Shaping a minibinder against a cyanobacterial MPN domain

The target is an MPN domain-containing protein from Cyanophyceae.

Target sequence: MASEAELSNARCYGDSRSATIADLLVTLLGITHQKAQQVIENVCGQSNLLDKAIAWQRFREATPLELRAAGLTQPQVGKVQAAIELGRRAYLEIPKDQNPVIDDPAVAAALLGADMMWQRVERFAVIALDVKHRVIGVEIIAQGTQTECLAHPREIFGWLMRVGAVRGIIAHNHPSGSLEPSPDDIQLTRQILKGAQTLAVPILDHLIIGNGDYRSLRQTTSLWQETPQENY

Starting binder sequence: MSFENVQKYAKFTLKIFDFLKGRENIREKFSRRAYRRLFERNIREFRRLAREFLRSSKNPKERRKVLKYLIIFRKLLAELRRRS

Predicted structure:
């Protein structure tokens, strides 16, 4: 049973979904709002306070020593880290069970279509897959001008490894709607497939996304014959 | 938004439905739910594009075709929800 103090704190604070990071720390730790703001500034840095995604990333990545230096006691550090892990499991583990398995390029194109079709600039996306080819993440890793999109193998594989992917799919859009790969697209794909073999993270396909259409480079080029990967 | 592009997206969305139907009864429950959500998301995007088109187009033949796609997707979505 929650203590009387814990019940009183819960009654004093509003809906957690609309709450700021400071509000959540007050609720979780029973500290003042002023103290919570100081902790946030010490963990996130003042320049990053306006970007919620960066602020949450900094809290997720903070070490116990960094949290103590920010002004938390050892028990409070434990509560913060446990709360973050509970949230991670409650939301990320459950949504992963609801993500599709990619067994055909049409499924990958459908996954990316709302985010990549009709865009004014090129975007380069990576789909992270587990051993069963279930989607575990999607990321836009590069965004260029209307005429160019620069993606490098280091950024692709760096992200795949950070999220624990064992396989990937890459894709980019052409704002013009053209499905034709450029010579640079072909050269980049060749480099990525060689890197996939070395790093043992197969890349199943490279999709070019047009406006209402797509093309699989695996199905329309010899690149996967030259440098074999896992099948869909 | 051109009629050609709206029509391409409608046909793409129908192709997704065909893949969903082909996998509906063979895969684990979570895979079926995932494919349904993918289809629903693409229908929402089609509706956005269709509304944008209908605001600006005055071609009655093209408008009728886009409205027909909207009806088709509403019926397909209702059928998927009835099966779940």
């Amino acid at each position: 049973m929650a203590s009387e103090a814990e019940l009183s704190n819960a009654r004093c604070y509003g809906d957690s979904r609309s709450a700021t990071i400071a509000d959540l720390l007050v609720t979780l730790l029973g500290i003042t709002h002023q103290k919570a703001q100081q902790v946030i500034e010490n963990v996130c840095g003042q320049s990053n306070l306006l970007d919620k995604a960066i602020a949450w990333q900094r809290f997720r990545e903070a070490t116990p020593l960094e949290l103590r230096a920010a002004g938390l006691t050892q028990p409070q550090v434990g509560k913060v880290q446990a709360a973050i892990e509970l949230g991670r499991r409650a939301y990320l583990e459950i949504p992963k069970d609801q993500n599709p398995v990619i067994d055909d390029p049409a499924v990958a194109a459908a996954l990316l279509g709302a985010d990549m079709m009709w865009q004014r600039v090129e975007r380069f996306a990576v789909i992270a897959l587990d051993v069963k080819h279930r989607v575990i993440g999607v990321e836009i890793i590069a965004q260029g001008t209307q005429t160019e999109c620069l993606a490098h193998p280091r950024e692709i594989f760096g992200w795949l490894m950070r999220v624990g992917a064992v396989r990937g799919i890459i894709a980019h859009n052409h704002p013009s709607g053209s499905l034709e790969p450029s010579p640079d697209d072909i050269q980049l794909t060749r480099q990525i497939l060689k890197g996939a073999q070395t790093l043992a993270v197969p890349i199943l396909d490279h999709l070019i996304i047009g406006n209402g259409d797509y093309r699989s480079l695996r199905q329309t080029t010899s690149l996967w014959q030259e440098t074999p990967q896992e099948n869909y | 938004m051109s009629f050609e592009n709206v029509q391409k997206y409608a046909k793409f969305t129908l192709k997704i439905f065909d893949f969903l139907k082909g996998r509906e009864n063979i895969r684990e429950k979570f895979s079926r739910r995932a494919y349904r959500r993918l289809f629903e998301r693409n229908i929402r995007e089609f509706r956005r594009l269709a509304r944008e088109f209908l605001r600006s187009s005055k071609n009655p033949k093209e408008r009728r075709k886009v409205l027909k796609y909207l009806i088709i997707f509403r019926k397909l979505l209702a059928e998927l929800r009835r099966r779940s």

Every structure and outcome here is a prediction, and none rests on a measurement.

The first design makes the changes R33M and Y35L in the binder's second helix, and it ranks worse than the start. Binder Arg33 only grazes target Gln98, but Tyr35 rests against target Pro100 and Val107 and hydrogen bonds to the backbone of Val101. Leucine has neither the ring nor the hydroxyl, a plausible cause of the loss, though the variant cannot be placed reliably. The starting binder remains the working design.

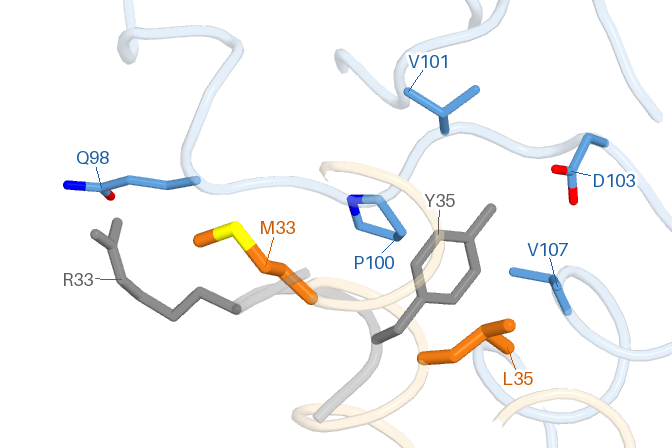
Y35L and R33M near target Gln98, Pro100 and Val101, with old side chains in gray, new ones in orange and target residues in blue. Here and below, any dashes link polar atoms that lie close in one sampled model; the text follows the consensus of the predictions, so the two can differ.

With F19R, Y35M and R37S, computed binding goes down. In the working design, binder Phe19 lies against target Asp104 and Ala106, and binder Arg37 hydrogen bonds to target Gln98. The new pose is too uncertain to read. Both designs lacking Tyr35 fall behind, which suggests that it matters, but neither isolates it. The changes are dropped.

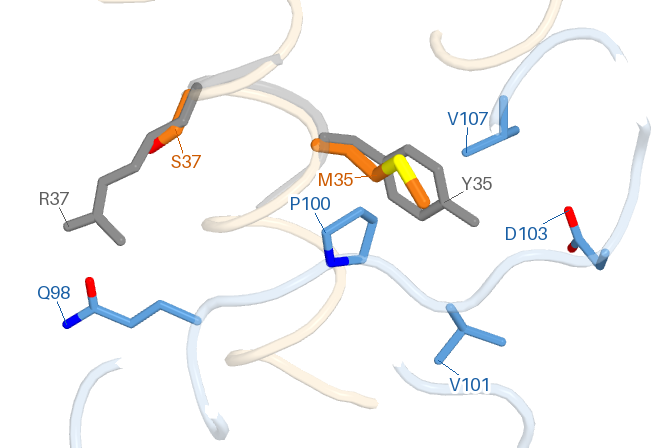
Y35M and R37S, laid onto the earlier pose, near target Gln98, Pro100 and Val101.

F30G and L49V together improve the modelled interface greatly, giving a new working design. Binder Phe30 leans on target Asp97 and Arg134, whereas Gly30 only brushes Asp97, and binder Glu28 now forms a salt bridge with target Arg134. Removing a bulky ring may let the opposite charges meet. Binder Val49 keeps the leucine's contact with target Trp118, and its share of the gain is unknown.

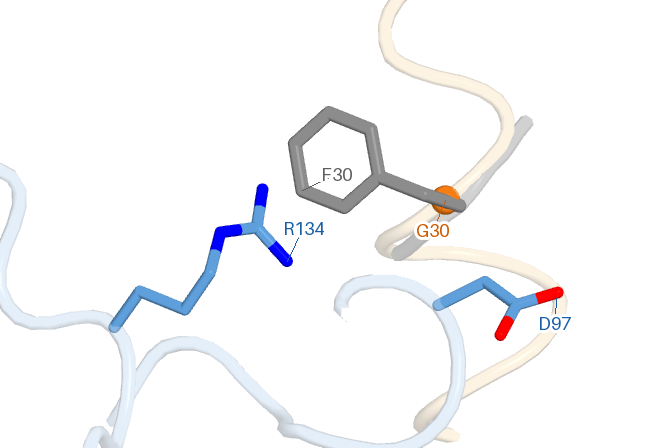
F30G beside target Asp97 and Arg134.

The design carrying Y9S and E45M ranks better, and both changes are kept. Binder Ser9 still touches target Trp118 but gives up the tyrosine's contacts with Met117 and Gly212. Where binder Glu45 meets only target Ala114, Met45 spreads over Gly113, Ala114, Met117 and Trp118. A flexible, uncharged side chain probably suits this largely nonpolar patch, perhaps enough to offset the smaller serine.

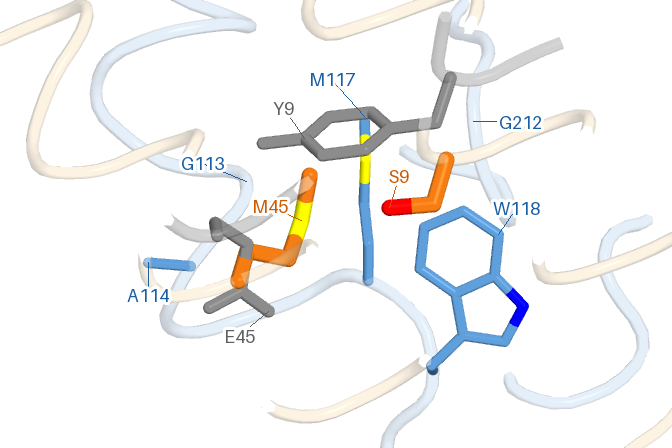
E45M and Y9S with target Ala114, Met117, Trp118 and Gly212.

Combining S9Y with R44N leaves computed binding about level, so the working design stands. Binder Tyr9 regains target Met117 and Gly212, while binder Met45 loses its own contact with Met117, which may amount to an even trade. Binder position 44 has no lasting contact with the target as either arginine or asparagine.

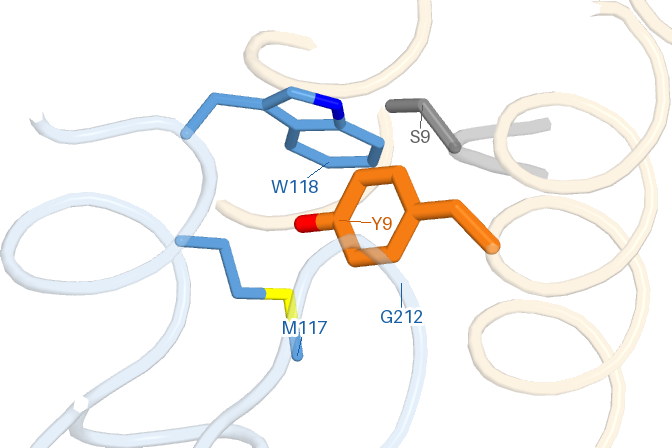
S9Y with target Met117, Trp118 and Gly212.

After F12E, L38F and R48Q, the modelled interface deteriorates sharply, and none is retained. Binder Phe12 ordinarily nestles among target Ala109, Ala110, Met117, Gly212 and Tyr214, where burying a carboxylate would probably be costly. Binder Leu38 fits against target Ala110 and Leu111, where a ring might crowd, and binder Arg48 hydrogen bonds to the target backbone. Without a dependable pose for the variant, any of these could be responsible.

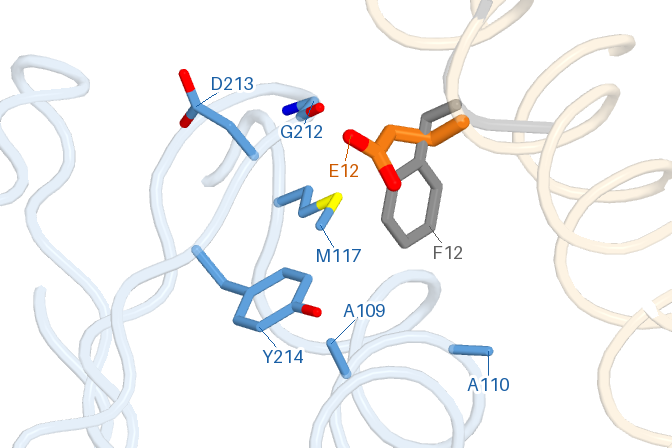
F12E, laid onto the earlier pose, among target Ala109, Ala110, Met117 and Tyr214.

Computed binding goes up with F19I, E28D and S31T, which all enter the working design. Binder Thr31 hydrogen bonds to target Arg134, which the serine hardly reaches, and binder Lys15 gains a hydrogen bond to target Tyr214. These polar gains may outweigh lost packing, since binder Ile19 only skims target Ala106 and Val107, where the phenylalanine sits firmly. Binder position 28 has marginal contact with target Arg134 before and after.

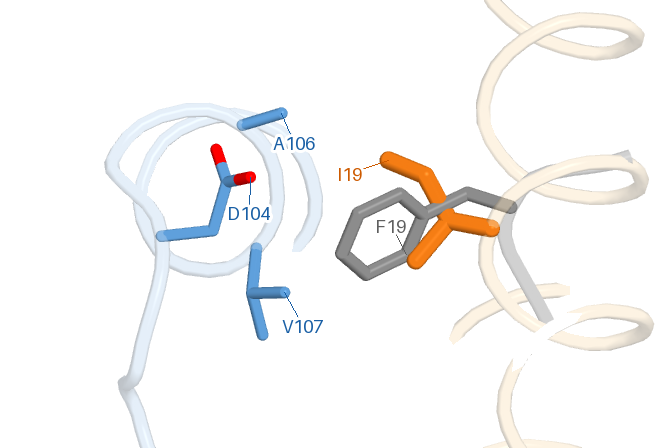
F19I near target Asp104, Ala106 and Val107.

The design with I16K, R23Q and R37L ranks far worse and is set aside. It puts a charge where binder Ile16 meets target Ala110, removes the charge that pairs binder Arg23 with target Asp103, and replaces binder Arg37, which hydrogen bonds to the backbone of target Asp97. Each is a plausible liability, but the variant has no trustworthy pose to help distinguish them.

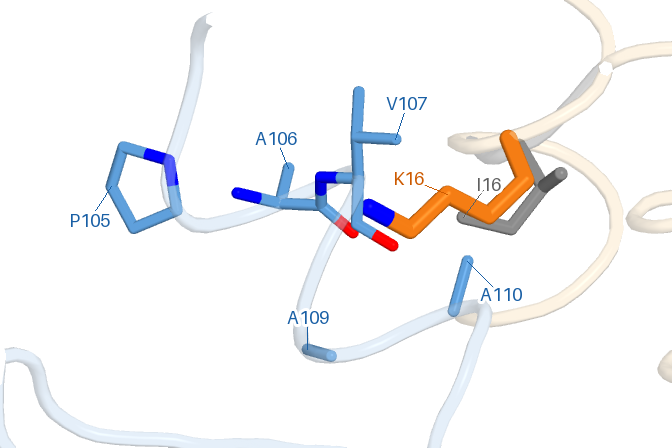
I16K, laid onto the earlier pose, near target Ala106, Val107 and Ala110.

With S9Y, I16L and L54Y, the modelled interface improves, and this becomes the working design. Binder Leu16 keeps target Ala110 and also reaches Val107. Binder Tyr9 again covers target Met117, Trp118 and Gly212, with a hydrogen bond between its backbone and that of Gly212. Binder position 54 makes no steady contact. Since restoring Tyr9 earlier brings no net gain, Leu16 is a likely contributor, though the changes may act together.

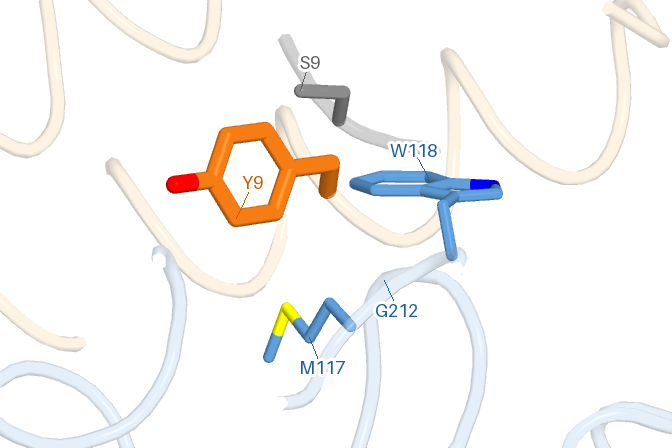
S9Y beside target Met117, Trp118 and Gly212.

F12Y and T31Q send computed binding down and are not kept. Binder Tyr12 preserves the ring's packing and adds hydrogen bonds to the backbone of target Ala106 and Ala110. Binder Gln31 trades the threonine's bonds with target Asp97 and Arg134 for bonds to the backbone of Asn99 and Val101. Meanwhile, binder Arg27 loses target Val101 and its salt bridge to Asp103. The new bonds may not repay these losses and the cost of stripping water from polar groups.

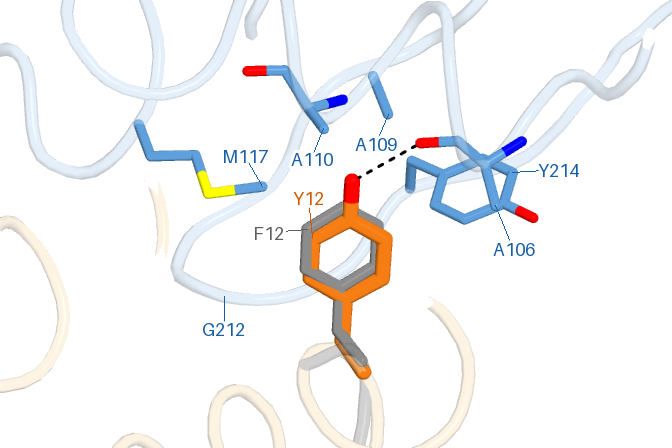
F12Y among target Ala106, Ala109, Ala110 and Tyr214.

Pairing A34Y with R41V makes the modelled interface deteriorate severely, so the working design is unchanged. Binder Tyr34 adds target Gln98 to the alanine's contacts with Asn99 and Pro100. Binder Val41 loses the arginine's hydrogen bond to the backbone of target Leu111, and binder Leu16 slips off target Val107. The missing bond, a shift forced by the larger ring, or both could explain the drop.

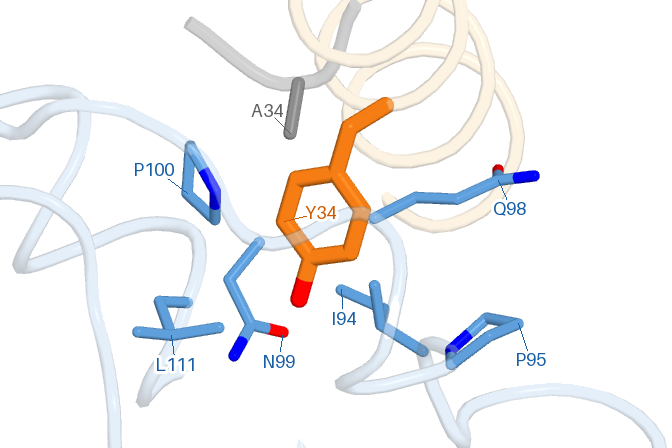
A34Y near target Gln98, Asn99 and Pro100.

The design with I19L and R41S ranks worse and is also discarded. Binder Leu19 touches target Asp104 just as isoleucine does, but binder Ser41 has no steady partner, and binder Leu16 again loses target Val107. Both short replacements for Arg41 accompany a decline, suggesting that its long reach to the backbone of target Leu111 is useful.

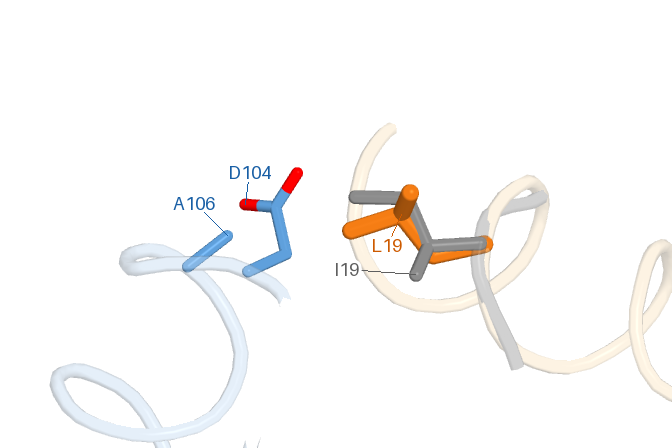
I19L near target Asp104 and Ala106, with the old binder laid onto the new pose.

With T13L and E24M, computed binding goes up, and both are carried forward. Neither position, in the binder's first helix, contacts the target steadily before or after. Binder Asn42 gains a hydrogen bond to the backbone of target Ala110, so the effect may be indirect, but contacts at the changed positions do not explain it.

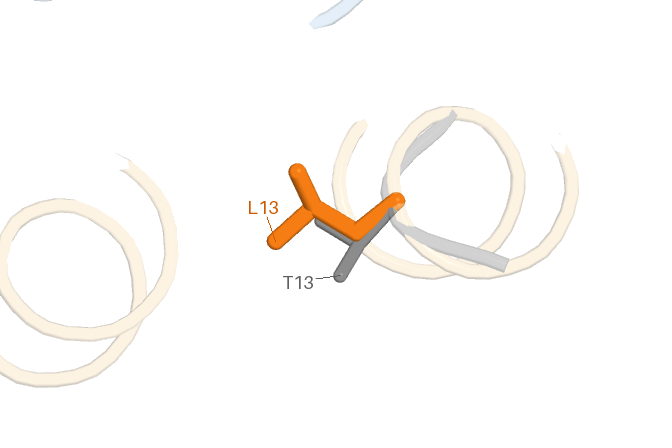
T13L, with no target residue close enough to be drawn.

F12Q, I19F and T31A yield a design that ranks far worse, leaving the working design in place. Binder Gln12 lies against target Asp213 and Tyr214, abandoning the phenylalanine's contacts with Ala106, Ala109 and Ala110. Binder Ala31 lacks the hydroxyl to bond with target Arg134, while binder Phe19 adds contact with target Ala106. Uncovering the alanine patch is a likely cause, though it is not tested alone.

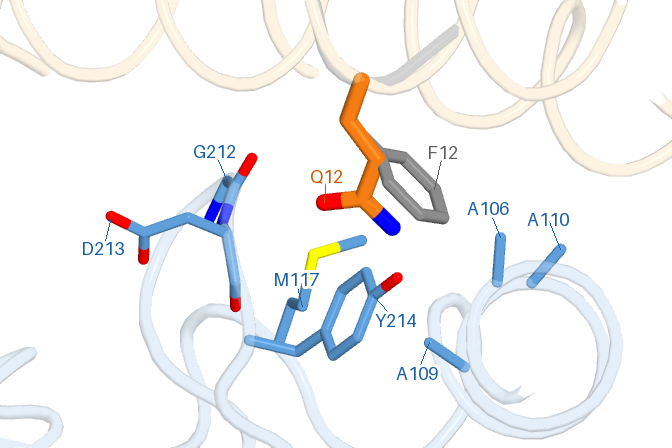
F12Q with target Ala106, Ala109, Ala110, Asp213 and Tyr214.

With K8L, R23L and N42F, computed binding goes down steeply, and the changes are rejected. The leucines erase the salt bridges from binder Lys8 to target Asp213 and from binder Arg23 to target Asp103. Binder Phe42 reaches target Gly113 and Met117 but forfeits the hydrogen bond to the backbone of Ala110. Added nonpolar surface seems a poor exchange for these polar links.

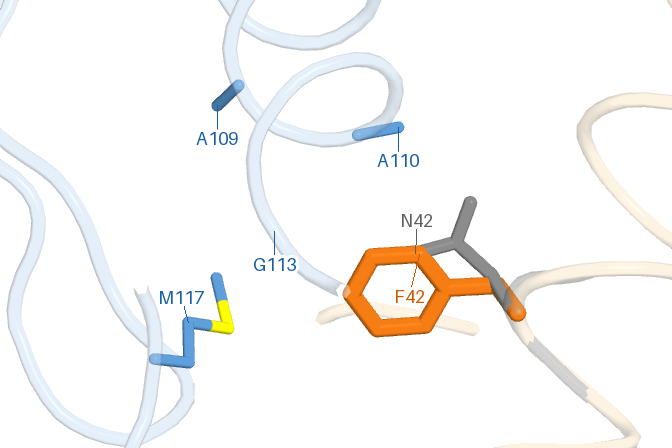
N42F near target Ala110, Gly113 and Met117.

The best design overall is the working design reached with T13L and E24M. It also carries I16L, F19I, E28D, F30G, S31T, E45M, L49V and L54Y, with Tyr9 restored. It ranks far better than the start, and its interface is predicted with confidence.

Final binder sequence: MSFENVQKYAKFLLKLFDILKGRMNIRDKGTRRAYRRLFERNIRMFRRVAREFYRSSKNPKERRKVLKYLIIFRKLLAELRRRS

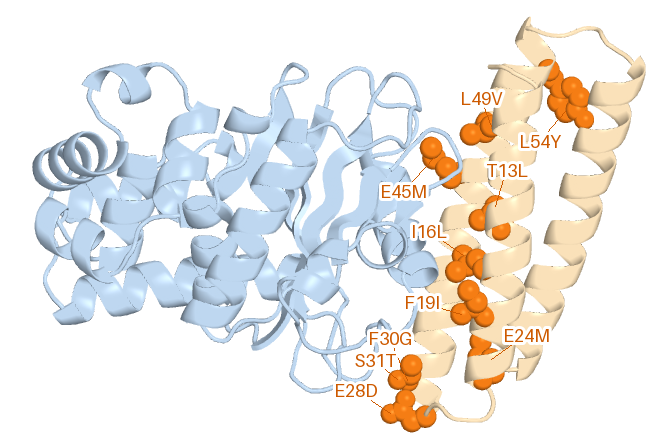
The whole final complex, with the target in pale blue, the binder in pale orange and side chains that differ from the start as orange spheres.

The predictions favor a nonpolar center bordered by polar links, although the changes come in groups and each positional preference is an inference. Against the target helix bearing Ala106, Val107, Ala109, Ala110 and Leu111, they favor phenylalanine at binder position 12 and leucine at 16 and 38. Around target Trp118, they favor binder Met45 and Val49, with either tyrosine or serine tolerated at position 9.

At the rim, the favored binder pairs Lys8 with target Asp213, and Arg23 and Arg27 with target Asp103. Its Tyr35, Arg37, Arg41 and Asn42 offer hydrogen bonds to the target backbone, and it places a small Gly30 and a hydroxyl-bearing Thr31 near target Asp97 and Arg134. The predictions disfavor designs that put charged or polar groups at binder positions 12 or 16, enlarge Ala34, or give up the rim's salt bridges and backbone hydrogen bonds, even when new contacts appear in their place.